# Designing a minibinder against a Halomonas HNH endonuclease

The target was an HNH endonuclease from Halomonas, or possibly one domain of it. Its binding site was largely helical, combining a hydrophobic stretch of the N-terminal helix with several positively charged side chains and a neighbouring loop.

Target sequence: MLKSMLKIAQNTINSKTGSGYRKIYLSRYQQDEHACAGCKSTFPTSRIQVDHIIPQKHGGSNAITNLQAMCAPCNNAKSAKIDQLALKYSGAALVREIKKIYR

Starting binder, 91 residues: SRYMIILQKLYDLYELLQDMDDINDEIVELEQAIANGDGDLDENKEKLATNIARYPIVRPRAIRLLRTIIVLASGEPKVVSNLRQILSMLQ

Co-folded model of the target and the binder:
């Protein structure tokens, strides 16, 4: 029951944000510089990508708790690592492995 | 803006629903631990009672928030439909 409610709430958030999740993230975190979740260096907003911790293609939502700031090199490295994990894991198991590394 | 207010409240709703799901999951885990004799019995019984008492506090907050968002989002039929579905599941 509650997990179904969570899915409906996620779907409602996703439909309302669409591709606008970057704008929403930056409206909540309005500082001029952001720390990259990967390398921890700070970058101006123009050099930050807003990254889904669990990627959308693996069921990640636009909820603010699934979004983080990353520089492009770190985001590319994360995507490559997740692609490697996806060779061994799928579905819920893949999400668990991603969370062990990127939480 | 109205868009951002509704979205912020949807995030708040998601967190309340997640809290309720976490409470239920912890109750199940504690009941299993107590039944199996795992861990400190007195500590687990106290945690179980705490979680049982928290659920009826969080549930009305989620219901009130749902009703608030339904009013604010009255011009968005899909949002209203989804939230009414959740509301019916909670009642």
């Amino acid at each position: 029951m509650l997990k179904s409610m969570l899915k409906i709430a996620q779907n409602t958030i996703n439909s309302k944000t669409g591709s606008g999740y970057r704008k929403i993230y930056l409206s909540r975190y309005q500082q001029d510089e952001h720390a990259c979740a990967g390398c921890k260096s700070t970058f101006p907003t123009s050099r930050i990508q807003v990254d889904h911790i669990i990627p959308q293609k693996h069921g990640g939502s636009n909820a603010i708790t699934n979004l983080q700031a990353m520089c492009a090199p770190c985001n590319n490295a994360k995507s490559a690592k997740i692609d490697q994990l996806a060779l061994k894991y799928s579905g819920a198991a893949l999400v668990r492995e991603i969370k062990k590394i990127y939480r | 803006s109205r868009y951002m207010i509704i979205l912020q409240k949807l995030y708040d709703l998601y967190e309340l629903l997640q809290d309720m799901d976490d409470i239920n999951d912890e109750i199940v885990e504690l009941e299993q631990a107590i039944a199996n004799g795992d861990g400190d019995l007195d500590e687990n019984k106290e945690k179980l009672a705490t979680n049982i008492a928290r659920y009826p506090i969080v549930r009305p907050r989620a219901i009130r928030l749902l009703r608030t968002i339904i009013v604010l989002a009255s011009g968005e039929p899909k949002v209203v439909s989804n939230l009414r579905q959740i509301l019916s599941m909670l009642q």

Binder helix 1 supplied most of the starting interface, laying leucines and tyrosines against target Met5, Leu6, Ile13 and Ile24 and pairing two aspartates with target Lys3. Helix 3 lay alongside, covering target Met5, Ile8 and Thr12. All structures and changes in binding were computed, not measured. Each mutant was built on, and compared with, the best design at that point, called the template.

1. Met20→Leu with Val71→Arg had a positive predicted binding outlook. In binder helix 1, Leu20 rested against target Leu2 as methionine had, while position 71 in helix 2 made no lasting target contact in either form. Elsewhere, binder Tyr11 and Asp12 gained contacts with target Arg28, and binder Tyr14 reached target Ala63. The less flexible leucine may have seated the helix better, although neither replacement was tested alone. This mutant became the template.

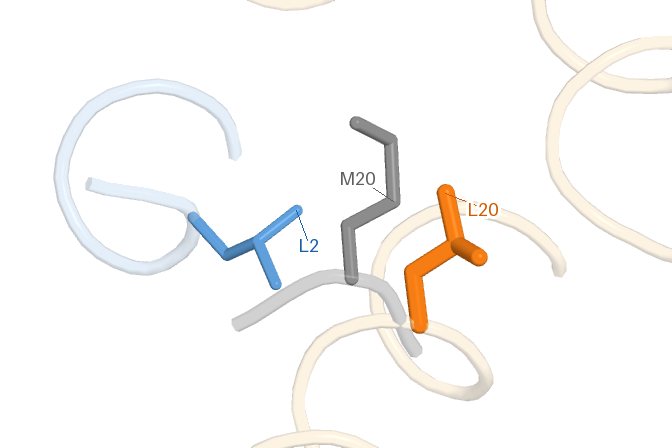
Met20→Leu beside target Leu2, with the old side chain gray, the new one orange and target residues blue. In every panel, a dashed line is a polar contact in that particular model; a bond that most other predictions lack is treated as absent in the text.

2. With Asp21→Lys and Met89→Gln, the predicted interface was far worse than the template's. Binder Asp21 had formed a salt bridge with target Lys3, and Met89 in helix 3 had covered target Met5 and Ile8. The mutant could not be placed reliably, but like charges facing each other and a polar amide on a hydrophobic patch were both plausible costs. Neither replacement was kept.

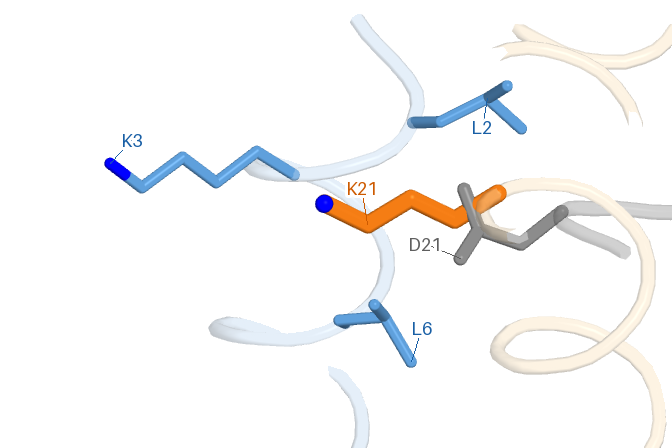
Asp21→Lys with target Leu2, Lys3 and Leu6.

3. Tyr14→Ala with Val79→Ile, set against the template, left the template a large advantage in predicted binding. Binder Tyr14 had spanned target Leu6, Ile13 and the loop at Ala63 while hydrogen-bonding to target Gln10. Val79 in helix 3 had touched target Thr12 and Lys16. Without a trustworthy model of the complex, the loss could not be assigned to the missing ring, the bulkier isoleucine or their combination.

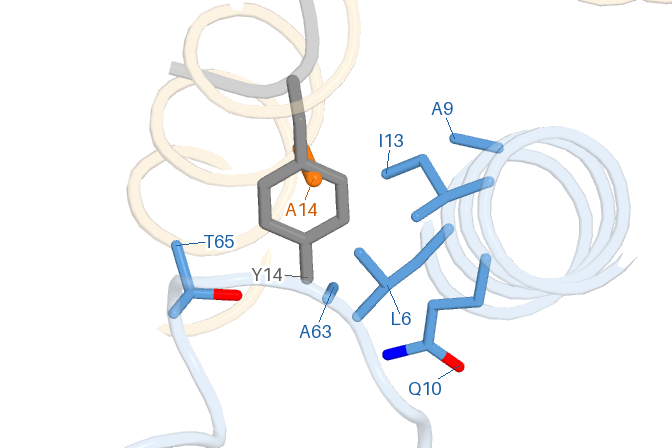
Tyr14→Ala among target Leu6, Ala9, Gln10, Ile13, Ala63 and Thr65.

4. For Leu7→Asn with Asn82→His, the computed binding outlook was strongly negative. Binder Leu7 had nestled against target Thr17 and Ile24, and Asn82 in helix 3 had hydrogen-bonded to target Thr12. The new arrangement was uncertain. Asparagine may have been too polar for the first site, and histidine may have lacked the geometry for the second. The template stood.

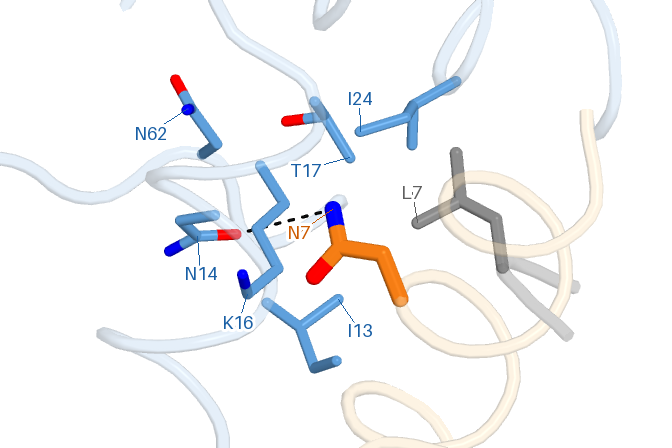
Leu7→Asn near target Ile13, Lys16, Thr17 and Ile24.

5. The modelled interface for Leu7→Phe with Leu17→Tyr was much poorer than that of the template. Both leucines lay in binder helix 1, Leu7 by target Thr17 and Ile24, and Leu17 by target Met5 and Leu6. No dependable placement emerged, so crowding by the larger, rigid rings remained only a possible explanation. Both replacements were dropped.

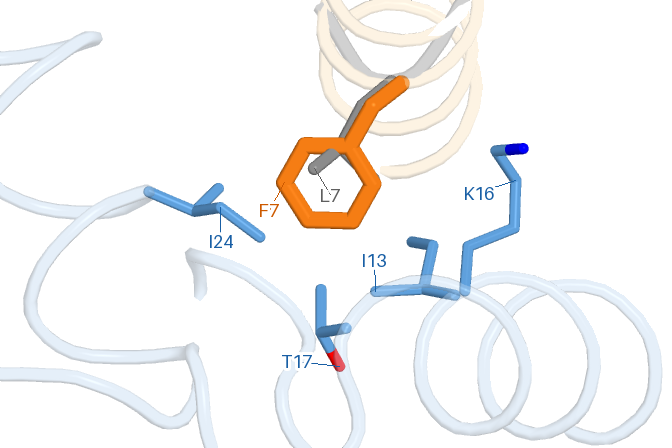
Leu7→Phe with target Ile13, Lys16, Thr17 and Ile24, the mutant overlaid on the template's pose.

6. Gln18→Asn with Glu76→Asp roughly tied with the template in predicted binding. Each side chain became one carbon shorter. Binder Asn18 only grazed target Leu6, which glutamine had leaned on, while Asp76 in a binder loop preserved the salt bridge to target Lys16. Binder Ile6 lost its contact with that lysine. These losses seemed to cost little, and the template was retained.

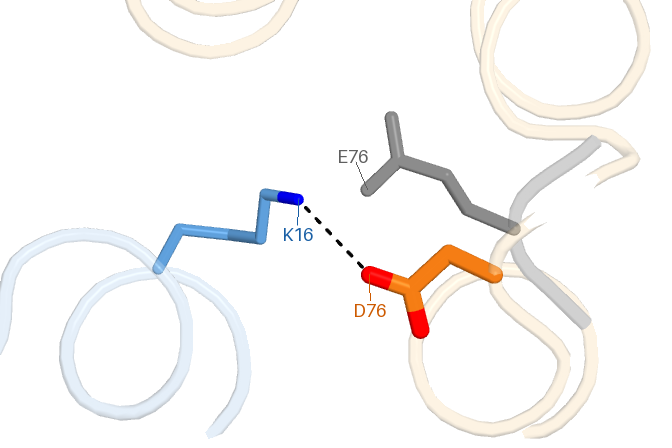
Glu76→Asp beside target Lys16.

7. Leu7→Asn with Asp12→Glu gave a negative predicted binding outlook. Binder Asn7 gave up leucine's contacts with target Thr17 and Ile24 and merely brushed target Lys16. Binder Glu12, despite keeping the charge, lost the salt bridge to target Arg28, and binder Tyr11 lost contacts too. This second setback involving Asn7 suggested a preference for a hydrophobic side chain there, and neither replacement was kept.

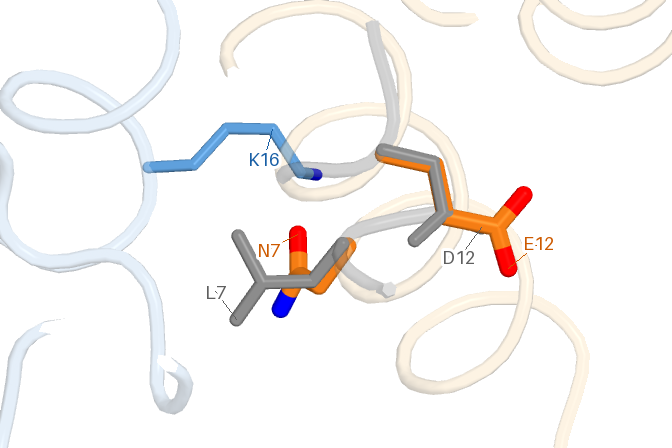
Leu7→Asn and Asp12→Glu with target Lys16, the old binder overlaid on the new pose.

8. With Ile6→Tyr and Glu76→Tyr, the interface was predicted to be worse than the template's. Both binder positions had engaged target Lys16, Ile6 by packing and Glu76 through a salt bridge. The mutant's position on the target was unclear, but a neutral tyrosine could not supply that charge pairing, which may have contributed. The template was unchanged.

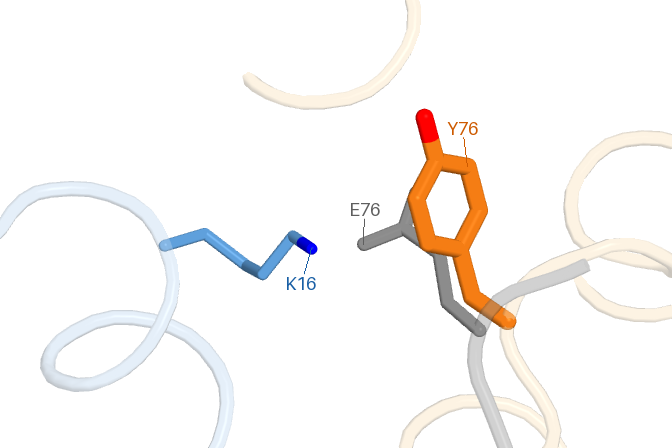
Glu76→Tyr beside target Lys16.

9. For Leu10→Met with Gln18→Leu, the expected binding advantage stayed with the template. Binder Met10 kept leucine's contacts with target Thr12 and Ile13 and added target Lys16, while binder Leu18 still met target Leu6. These local contacts did not explain the decline. However, the contacts gained in mutant 1 with target Arg28 and Ala63 disappeared, perhaps because helix 1 shifted.

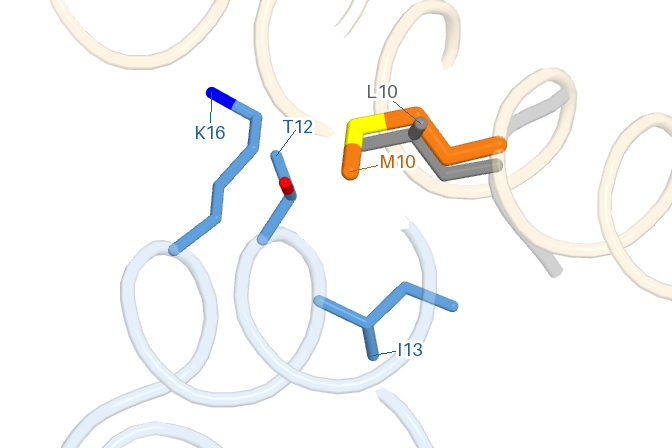
Leu10→Met with target Thr12, Ile13 and Lys16.

10. Leu7→Phe with Glu15→Tyr had a sharply negative modelled binding outlook. Glu15 in binder helix 1 had formed a salt bridge with target Arg28 and touched target Ile64. No reliable complex was obtained. Losing that charge may have hurt, and a poor fit for Phe7 near target Thr17 would agree with mutant 5, though neither effect was isolated. The pair was discarded.

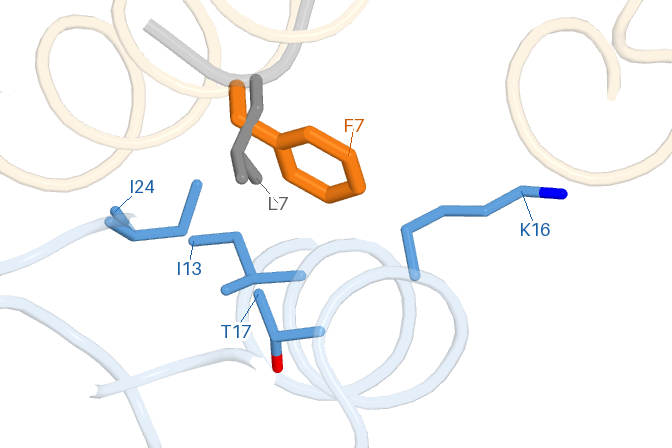
Leu7→Phe among target Ile13, Lys16, Thr17 and Ile24.

11. The computed interface for Ile6→Trp with Leu17→Met fell below that of the template. Binder Ile6 had lain against target Lys16, and binder Leu17 against target Met5 and Leu6. Both replacements were hydrophobic, so size or shape may have mattered, but the mutant's placement was too uncertain to tell. Neither was carried forward.

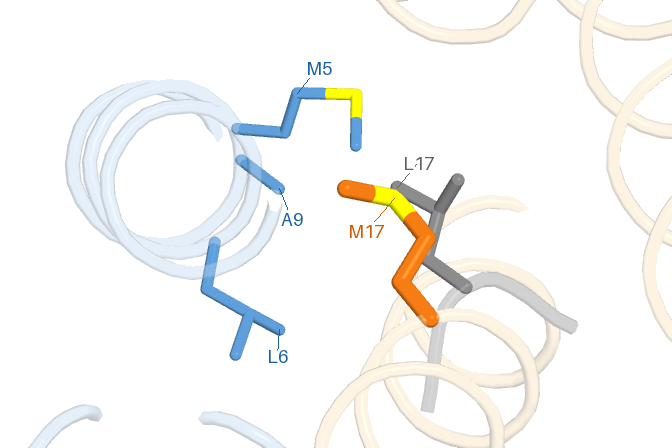
Leu17→Met with target Met5, Leu6 and Ala9.

12. Gln8→Glu with Asp12→Thr came out about level with the template in predicted binding. Gln8 in binder helix 1 had hydrogen-bonded to target Ser27 and Arg28. Glu8 instead formed a salt bridge with that arginine, while binder Thr12 gave up the one aspartate had made. Moving the negative charge by one helical turn appeared to be an even trade, and the template remained.

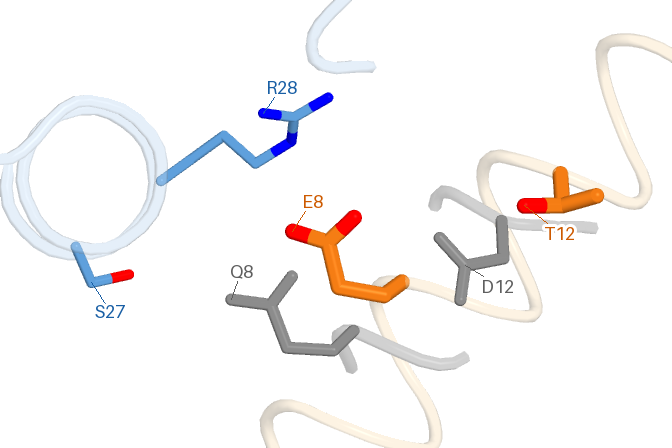
Gln8→Glu and Asp12→Thr with target Ser27 and Arg28.

13. For Leu20→Met with Asp25→Ile, the predicted binding outlook was negative. The restored binder Met20 still touched target Leu2, but binder Ile25 lost the salt bridge to target Lys3 and hardly reached the target. Binder Tyr11 and Asp12 also let go of target Arg28. The result was consistent with a benefit from Leu20, Asp25 or both, and the template kept them.

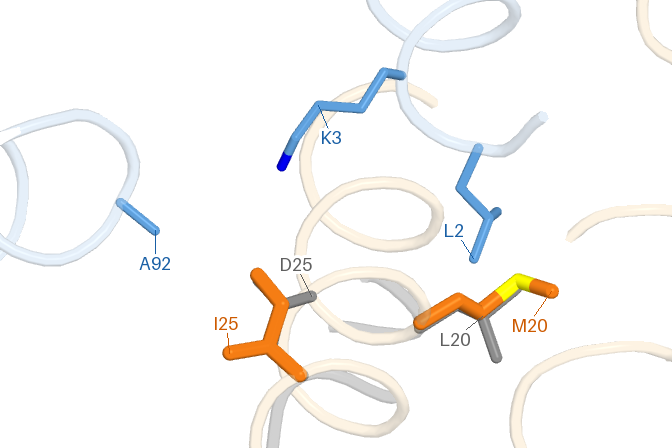
Asp25→Ile and Leu20→Met with target Leu2, Lys3 and Ala92, the old binder overlaid on the new pose.

14. With Tyr14→Ala and Asp21→Ile, the modelled interface was worse than the template's. Binder Ala14 only skimmed the surface tyrosine had covered. Binder Ile21 lay against target Leu2, Lys3 and Leu6 but could form no salt bridge, and binder Asp25 lost its bridge as well. Depriving target Lys3 of both partners was a plausible cost, inseparable here from the alanine's effect. The template stood.

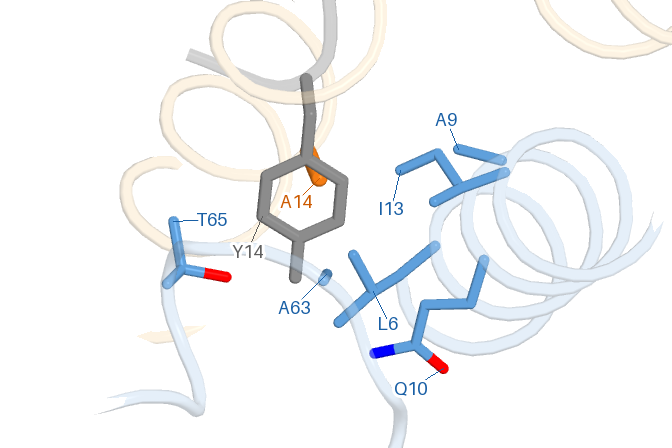
Tyr14→Ala with target Leu6, Ala9, Gln10, Ile13, Ala63 and Thr65.

15. Asp25→Asn with Ile86→Val left the predicted binding advantage with the template. The neutral binder Asn25 scarcely touched target Lys3, aspartate's former partner. In helix 3, the smaller Val86 held target Met5 and Ile8 but no longer reached target Ala9. Binder Tyr11 and Asp12 again lost target Arg28. Even these conservative replacements seemed to remove useful charge or packing.

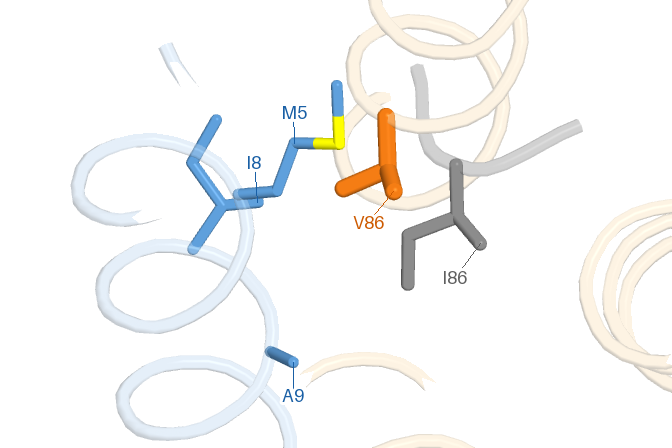
Ile86→Val with target Met5, Ile8 and Ala9.

16. Tyr11→Phe with Tyr14→Ala had a strongly positive predicted binding outlook. Lacking the hydroxyl, binder Phe11 lost a hydrogen bond to the backbone of target Asn62. It also left target Ala63, kept Ile13, Ile24, Arg28 and Ile64, and added Ser27. Binder Ala14 made only glancing contacts, binder Leu7 exchanged target Ile24 for Lys16, and binder Gln8 gained hydrogen bonds involving backbone atoms with target Ser27 and Arg28. Since Ala14 had appeared in two poorer mutants, the gain probably came from Phe11 or from the pair letting helix 1 settle differently. Both were kept.

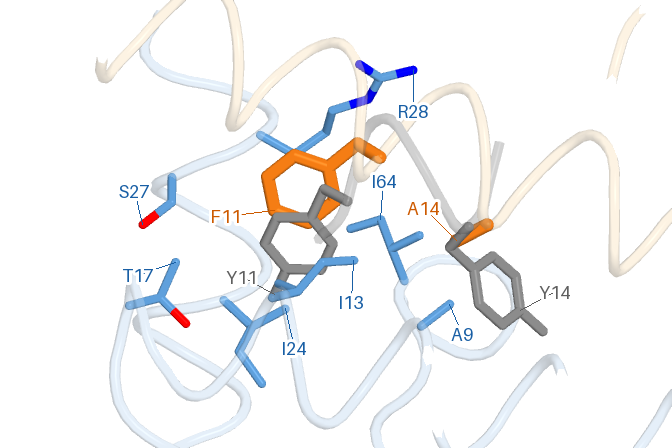
Tyr11→Phe and Tyr14→Ala with target Ala9, Ile13, Thr17, Ile24, Ser27, Arg28 and Ile64.

Mutant 16 was the best design overall, carrying Tyr11→Phe, Tyr14→Ala, Met20→Leu and Val71→Arg. Its interface was modelled with confidence, and its predicted binding was far better than the starting binder's.

Final binder: SRYMIILQKLFDLAELLQDLDDINDEIVELEQAIANGDGDLDENKEKLATNIARYPIVRPRAIRLLRTIIRLASGEPKVVSNLRQILSMLQ

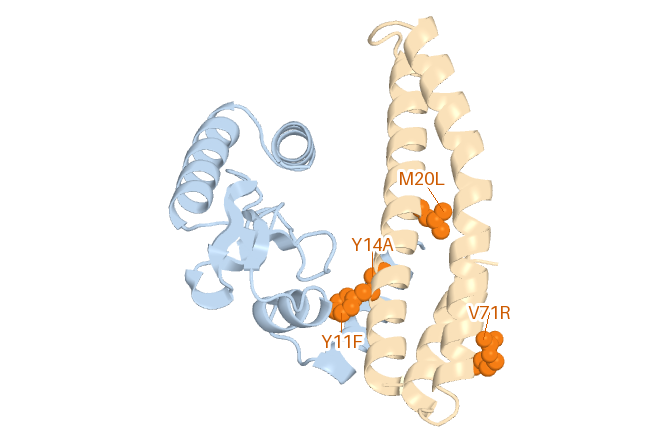
The final complex, with the target pale blue, the binder pale orange and the side chains that differ from the start as orange spheres.

The predictions favored a hydrophobic stripe along binder helix 1, with leucines at positions 7, 10, 17 and 20 and Phe11 among target Ile13, Ile24 and Ile64. Ala14 was favored only in company with Phe11. On helix 3, Ile86 and Met89 covered target Met5 and Ile8, and binder Asn82 hydrogen-bonded to target Thr12.

Around that core, they favored acidic binder residues facing the target's positive charges: Asp21 and Asp25 for Lys3, Glu or Asp at 76 for Lys16, and Glu15 plus an acid at 12 or 8 for Arg28. Because replacements came in pairs, individual effects remained inferences. The changes to avoid appeared to be removing the acids facing target Lys3 or Lys16, making hydrophobic contact positions polar, and introducing aromatic rings at binder positions 6, 7, 15 or 17.